Substitutions in a minibinder against a Bradyrhizobium non-canonical purine NTP pyrophosphatase

Target sequence: MDLRFLTKNDYKFGEFRKLFKGTRYDLVKASVSIDEIQTDDMEVLVRDKVVKAFAKIKRPIFVDHTGLQFPFLGGFPGGLTEIFWNKLKNKRLAEIVGQSADPAVTAITYLAYCDGKKIEVFTGRIEGVVARKPRGPEGFQWDPIFVPNGFKKTFAEMGDQKNSISMRKLAVDKLISFLNENANA

Starting binder: SQKKYNALLFMLAVFIMLTKMGISKKELDRKFDVFEKEFDKAMEEHPDGDLSEEIKKRILKKALSA

Computed backbone of the complex, before any changes:
């Protein structure tokens, strides 16, 4: 069964496709431009995004947003994570948060699915700490500074192993369960 | 050092403030790029990271005017 996913990012599309491997769903890329609202509220962001995506595609579709929340910053940046990380980068975040008395961080993926009748939201959360300095390959945004609870390695050091525990996997598994239940109804 | 750490906290506080102003992503990007340029210059002039309140106010005013 074809399942539409809003992205212009081929790397992200490839990562999500791996999470659907072995399911009855074949991921199809939808590459339309969406004006993403500026907000730290990740649920508001992803609901707005899927409404705009459905309005353009007029077919069932899901969208994603992944962000960080730091207790040190009162749960900031949330939906503003991309610009936050782009300005501060891994070295500064490790210095500010990772070397602080409260290095806790939550990585959260939100998915929103719209079928034209309703919107369903799914989340995946991974708790961790910010590393005292970046470790592992730099190719993946904040992966070099995120250490999931129960592990010593950063997401960057874990490589493919992160896919078995990631916030994206947790959220995708909920979406798949929802789709399977509705296909049988 | 603690003075350098405090300077990084000032940078972070400015970023958070800019995100709360209700400005566009493009405007935020422009203002913070000006801030970073002035901040880096100030840190070169004060390698111990000891930025006075007058220096901080000047940097912030210049960024907000960008």
């Amino acid at each position: 069964m074809d399942l539409r996913f809003l992205t212009k990012n081929d790397y992200k599309f490839g990562e999500f496709r791996k999470l659907f491997k072995g399911t009855r769903y074949d991921l199809v890329k939808a590459s339309v431009s969406i004006d993403e609202i500026q907000t730290d509220d990740m649920e508001v962001l992803v609901r707005d995004k899927v409404v705009k995506a459905f309005a353009k595609i007029k077919r069932p579709i899901f969208v994603d947003h992944t962000g960080l929340q730091f207790p040190f910053l009162g749960g900031f940046p949330g939906g503003l994570t991309e610009i936050f990380w782009n300005k501060l980068k891994n070295k500064r975040l490790a210095e500010i948060v990772g070397q602080s008395a409260d290095p806790a961080v939550t990585a959260i993926t939100y998915l929103a699915y719209c079928d034209g009748k309703k919107i369903e939201v799914f989340t995946g959360r991974i708790e961790g700490v910010v590393a005292r300095k970046p470790r592992g390959p730099e190719g993946f945004q904040w992966d070099p500074i995120f250490v999931p609870n129960g592990f010593k390695k950063t997401f960057a050091e874990m490589g493919d192993q992160k896919n078995s525990i990631s916030m994206r996997k947790l959220a995708v598994d909920k979406l798949i369960s929802f789709l399977n239940e509705n296909a049988n109804a | 050092s603690q003075k350098k750490y405090n300077a990084l906290l000032f940078m972070l506080a400015v970023f958070i403030m800019l995100t709360k102003m209700g400005i566009s992503k493009k405007e935020l990007d422009r203002k913070f790029d000006v801030f970073e340029k002035e901040f880096d210059k100030a840190m070169e002039e004060h390698p111990d990271g000891d930025l006075s309140e007058e220096i901080k106010k000047r940097i912030l005013k210049k960024a907000l005017s960008a």

Every structure and binding outcome described here was computed, not measured.

1. I16L/K25S/E36P ranked far below the starting design, which remained the template. The binder's Ile16 had rested against target Phe76, Lys25 against target Gln38, and Glu36 had formed a salt bridge with target Arg92. The mutant could not be placed reliably. Proline removed that charge and may have distorted the second helix.

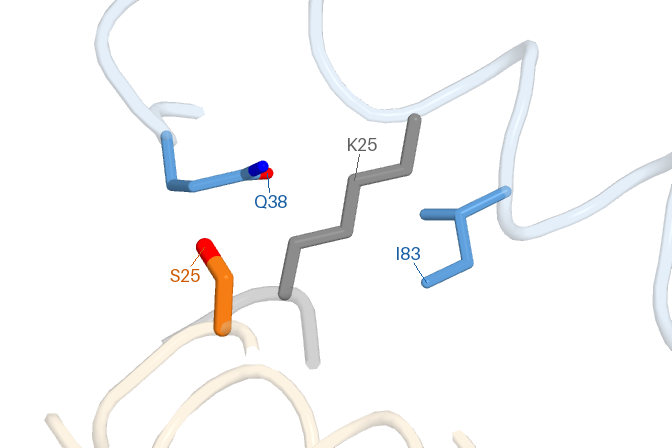
K25S near target Gln38 and Ile83, overlaid on the template's pose, with the old side chain gray, the new one orange and target residues blue. Each close-up shows one of several predicted models, with close polar atoms joined by dashes; a bond that most other predictions lack is treated as absent in the text.

2. L8K/M11G gave a large predicted loss, with no dependable binding mode. In the binder's first helix, Leu8 had covered target Ile96, and Met11 had met target Leu88 and Arg92. A charge and a missing side chain probably left this largely nonpolar patch poorly covered.

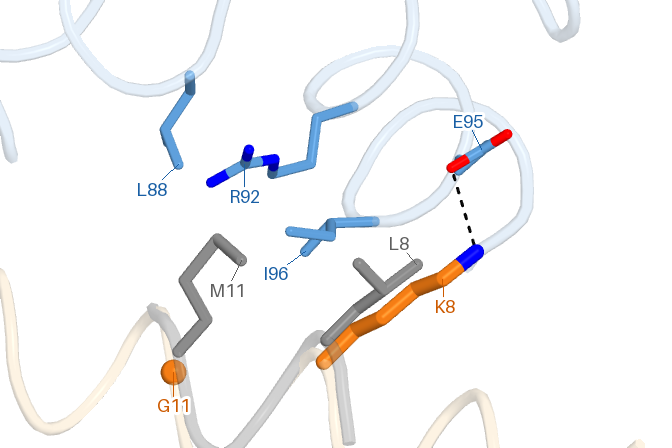
L8K/M11G with target Leu88, Arg92, Glu95 and Ile96.

3. With Y5N/L12N/D33T, predicted binding was sharply reduced and the pose became uncertain. Binder Tyr5 had lain against target Ile96 and hydrogen-bonded to its backbone, Leu12 had contacted target Leu73 and Phe84, and Asp33 had paired with target Lys87. Small polar asparagines were likely poor replacements for that hydrophobic surface.

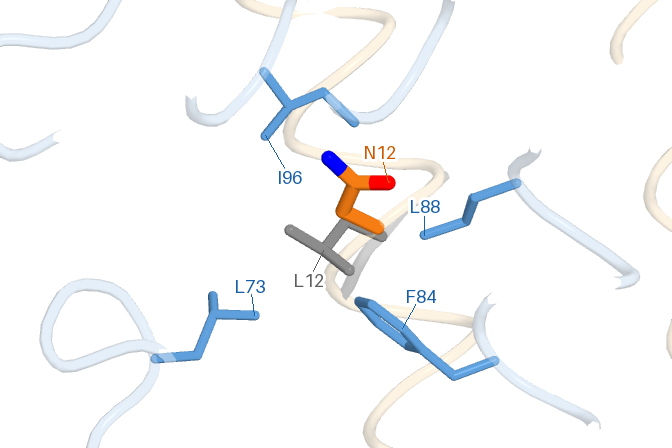
L12N overlaid on the template's pose, with target Leu73, Phe84, Leu88 and Ile96.

4. F15Y/E36Y ranked much lower and yielded no trustworthy complex. Binder Phe15 had sat among target Phe76, Ile83, Phe84 and Lys87, where an added hydroxyl might lack room or a hydrogen-bond partner. The salt bridge to target Arg92 was also given up.

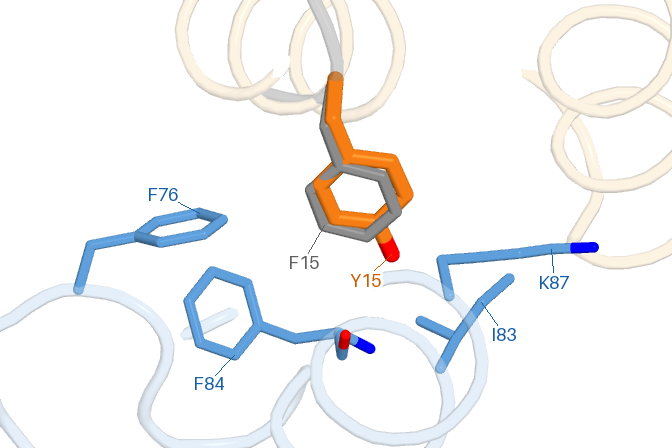
F15Y overlaid on the template's pose, with target Phe76, Ile83, Phe84 and Lys87.

5. L12G/L28D was predicted to diminish binding greatly, leaving the placement unresolved. Glycine removed the binder side chain facing target Leu73 and Phe84, while aspartate put a charge where the second helix had met target Ile83. Either could have undermined hydrophobic packing.

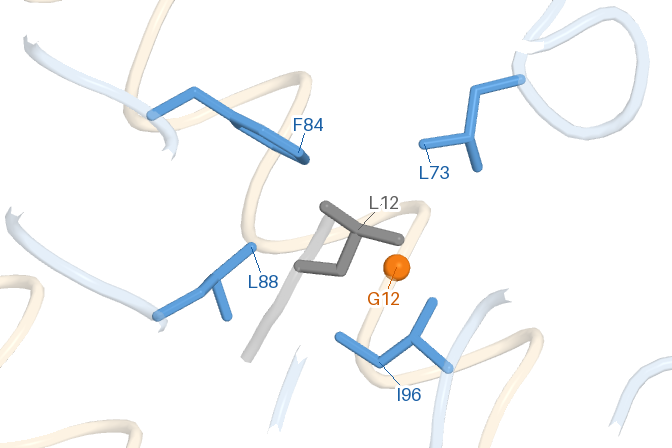
L12G with target Leu73, Phe84, Leu88 and Ile96.

6. L12F/F15Y/F32Y also brought a large predicted loss, without a credible pose. All three enlarged binder side chains already in contact: Leu12 and Phe15 around target Phe84, and Phe32 against target Lys87. Crowding or the added hydroxyls may have been responsible.

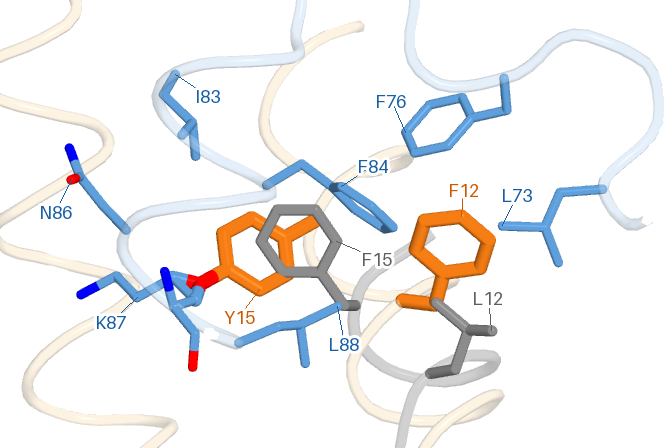
L12F/F15Y with target Leu73, Phe76, Ile83, Phe84, Lys87 and Leu88.

7. D29W/E36Q left predicted binding essentially unchanged and was not kept. The binder gave up salt bridges from Asp29 to target Lys87 and from Glu36 to target Arg92. Trp29 instead lay against target Ile83, Asn86 and Lys87, while Gln36 only grazed the surface. Either the new packing compensated or those bridges contributed little.

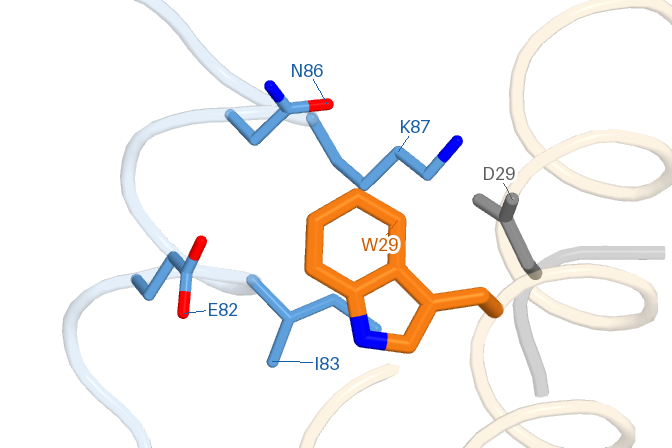
D29W with target Glu82, Ile83, Asn86 and Lys87.

8. L8E/M11S ranked far lower, with no settled position on the target. As in mutant 2, the binder lost hydrophobic side chains facing target Ile96 and Leu88. With either charge at position 8 the outcome was similar, suggesting that lost nonpolar contact at this pair mattered more than the sign.

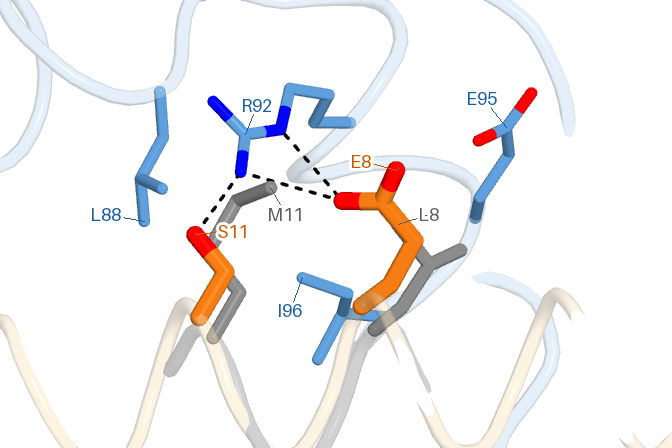
L8E/M11S with target Leu88, Arg92, Glu95 and Ile96.

9. M11F/T19L improved predicted binding and became the template. Binder Phe11 kept methionine's partners, target Leu88 and Arg92. Thr19 had touched target Phe76 and Leu80, whereas Leu19 reached Phe76, Ile83 and Phe84, plausibly a better match for that nonpolar cluster. Binder Phe15 traded target Phe76 and Ile83 for Leu88, Ile16 gained target Leu73, and Lys20 gained target Phe76. The bridge from binder Asp33 to target Lys87 disappeared. Neither substitution was tested alone.

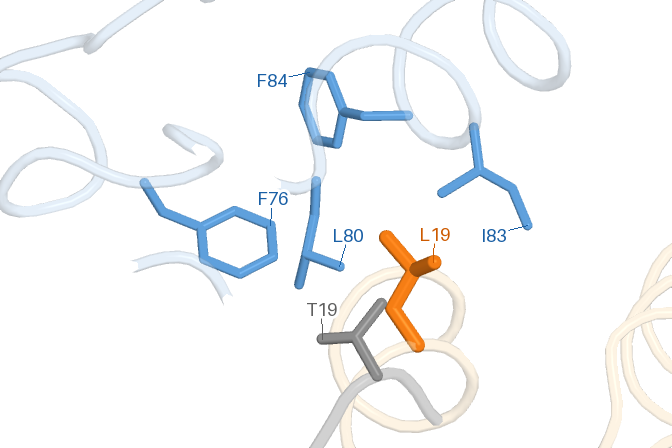
T19L with target Phe76, Leu80, Ile83 and Phe84.

10. I16V/F32L/F39Y ranked lower than the new template. The binder's shorter Val16 kept target Phe76 but lost Leu73, a possible cause. Leu32 still met target Lys87, whose salt bridge moved from binder Asp29 to Asp33. Binder position 39 made no consistent contact before or after.

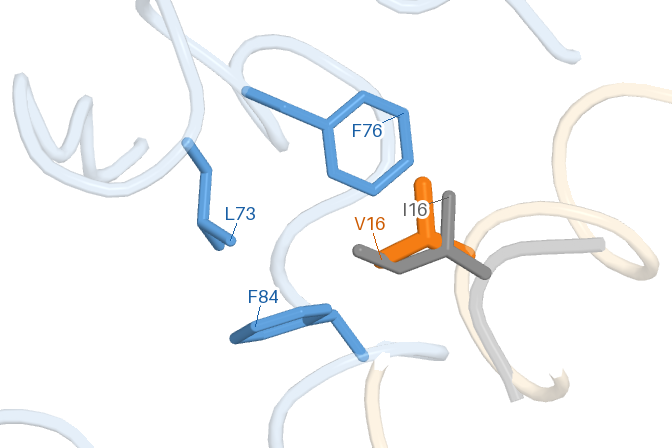
I16V with target Leu73, Phe76 and Phe84.

11. For Y5R/F11M, predicted binding was reduced. Binder Arg5 hydrogen-bonded to the backbone of target Glu95 and Ile96 and touched Ser100, but lacked tyrosine's packing against Ile96. Binder Met11 kept target Arg92 and lost Leu88. The extra hydrogen bond apparently did not repay the lost hydrophobic contacts.

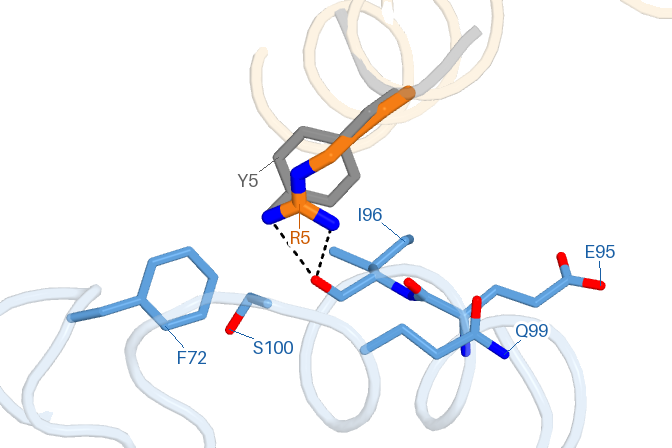
Y5R with target Phe72, Glu95, Ile96, Gln99 and Ser100.

12. L12E/L19V produced a large predicted loss and no convincing complex. Binder Leu12 now lay against target Phe84 and Ile96, where a carboxylate would be costly to bury. Valine at binder position 19 may also have been too short to span target Phe76, Ile83 and Phe84.

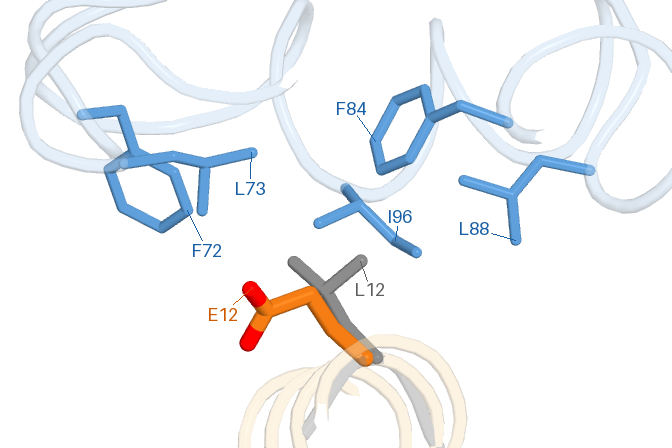
L12E overlaid on the template's pose, with target Phe72, Leu73, Phe84, Leu88 and Ile96.

13. L12H/D29S ranked far lower, its pose undetermined. Histidine brought a polar ring to the binder position facing target Phe84 and Ile96, and serine removed the bridge to target Lys87. Since mutant 7 had tolerated losing that bridge, position 12 was the likelier cause.

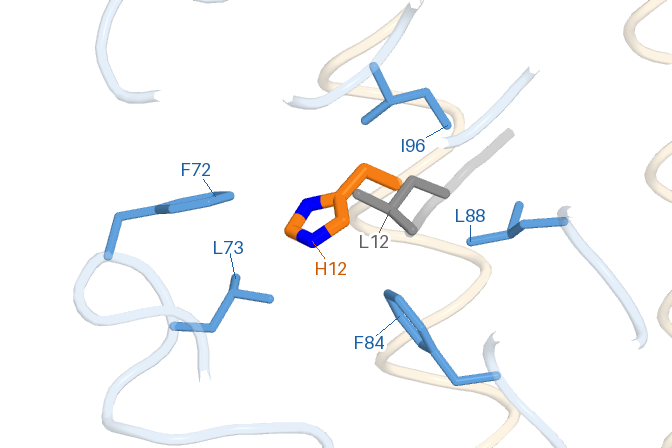
L12H with target Phe72, Leu73, Phe84, Leu88 and Ile96.

14. F15L/R30K/H46Y was predicted to boost binding greatly and became the template. Binder Leu15 kept phenylalanine's partners, target Phe84, Lys87 and Leu88. Binder positions 30, in the second helix, and 46, in a loop, had no lasting target contact in either design, and Leu9 lost its packing against target Phe72. These contacts did not explain the gain. Leucine may have fitted more comfortably, but the other two substitutions could have acted through the binder's fold.

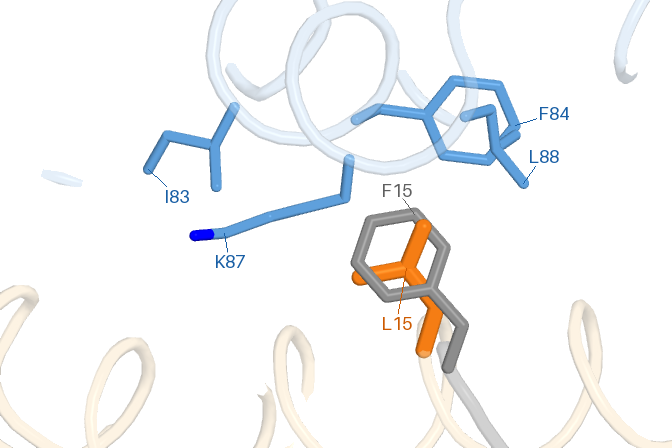
F15L with target Ile83, Phe84, Lys87 and Leu88.

15. Y5T/L15F/I16E ranked far below that template. Binder Thr5 lost both the packing and the hydrogen bond with target Ile96. Glu16 lost target Leu73 and set a charge beside target Phe76. The restored Phe15 kept the same partners, while binder Leu12 shifted from target Ile96 toward Phe72 and Leu73. Weaker packing at positions 5 and 16 could have contributed, so this did not isolate position 15.

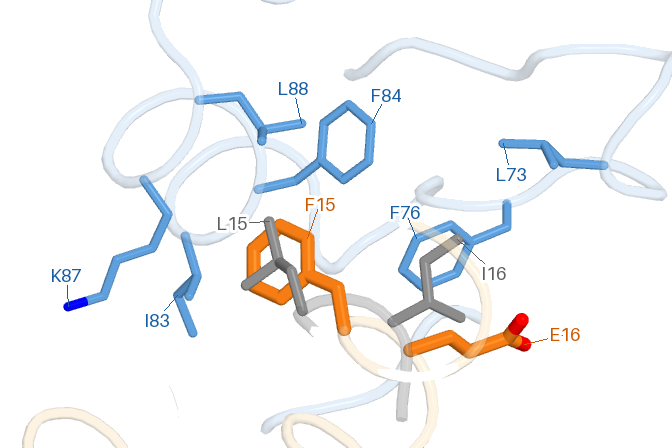
L15F/I16E with target Leu73, Phe76, Ile83, Phe84, Lys87 and Leu88.

16. L19K/F32Y strongly reduced predicted binding, and no reliable pose emerged. Lysine brought a charge to the binder position facing target Phe76, Ile83 and Phe84, probably a poor match. Tyrosine added a hydroxyl beside target Lys87, with an effect that could not be separated.

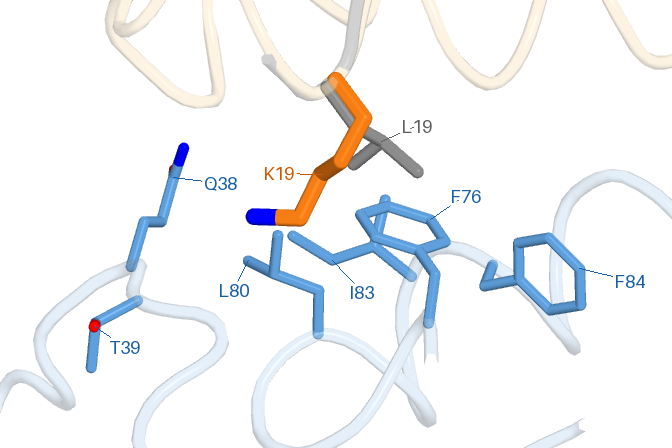
L19K overlaid on the template's pose, with target Gln38, Phe76, Leu80, Ile83 and Phe84.

17. L15Q/L19Q was a large predicted loss. Most contacts nevertheless survived: binder Gln19 kept all of leucine's partners, and Gln15 lost target Leu88 but retained Phe84 and Lys87, adding a hydrogen bond to the Phe84 backbone. Binder Leu9 regained target Phe72. Stripping water from two amides to bury them probably cost more than these contacts returned.

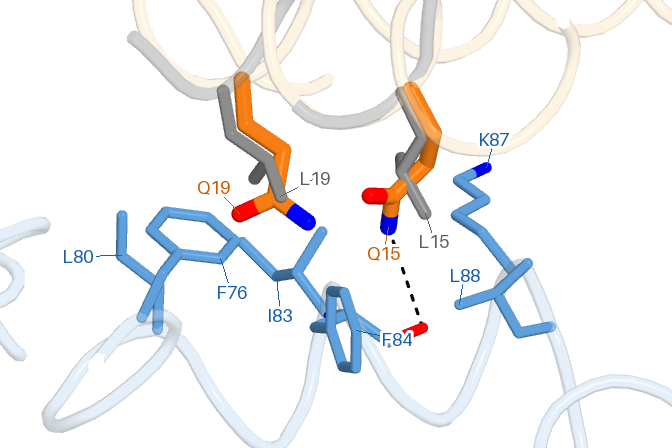
L15Q/L19Q with target Phe76, Leu80, Ile83, Phe84, Lys87 and Leu88.

18. L8F/L9K/L19E ranked much lower and could not be positioned with confidence. Binder Leu8 had rested on target Glu95 and Ile96, while Leu9 had only brushed target Phe72 and Ile96. Glutamate at position 19, facing the cluster around target Phe76, was a likely liability, though the bulkier Phe8 and charged Lys9 may have contributed.

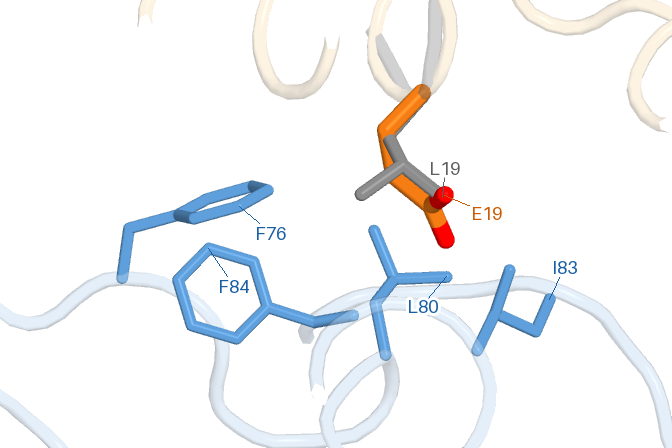
L19E overlaid on the template's pose, with target Phe76, Leu80, Ile83 and Phe84.

The best design was mutant 14, carrying M11F/F15L/T19L/R30K/H46Y. It ranked far higher than the start, and its interface was predicted with confidence.

Final binder: SQKKYNALLFFLAVLIMLLKMGISKKELDKKFDVFEKEFDKAMEEYPDGDLSEEIKKRILKKALSA

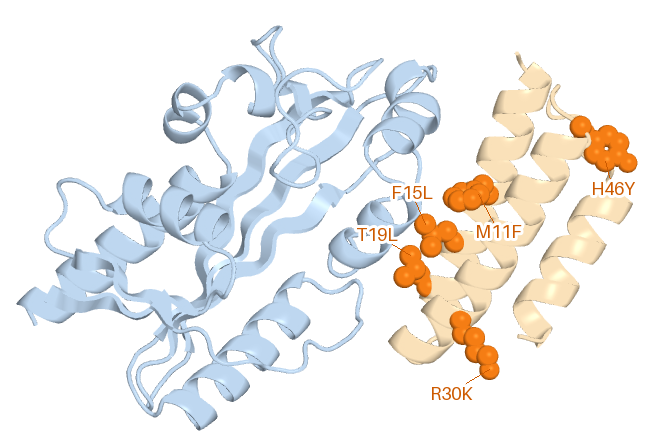
The final complex, with the target pale blue, the binder pale orange and side chains that differ from the start as orange spheres.

The predictions favored a continuous hydrophobic face on the binder's first helix, although every mutant combined substitutions, so preferences at single positions remain inferences. At one end, Tyr5 and Leu8 covered target Ile96, with tyrosine also hydrogen-bonding to its backbone, and Phe11 covered target Leu88 and Arg92. Leucines at binder positions 12, 15 and 19 surrounded target Phe84, and Ile16 spanned target Leu73 and Phe76. Medium-sized aliphatic side chains appeared to suit these four positions best.

At the edges, binder Lys20 lay against target Phe76, and the backbone of binder Ile23 hydrogen-bonded to target Gln38. The second helix offered Phe32 and Asp29 to target Lys87 and Glu36 to target Arg92, but those salt bridges seemed replaceable.

The predictions disfavored charged or polar side chains in the hydrophobic face, even when they added hydrogen bonds, as well as glycine there and proline in the second helix. Mutants with valine at 16 or 19, or tyrosine at 15 or 32, also ranked lower. Binder position 12 looked especially demanding, since every mutant that replaced its leucine showed a large predicted loss.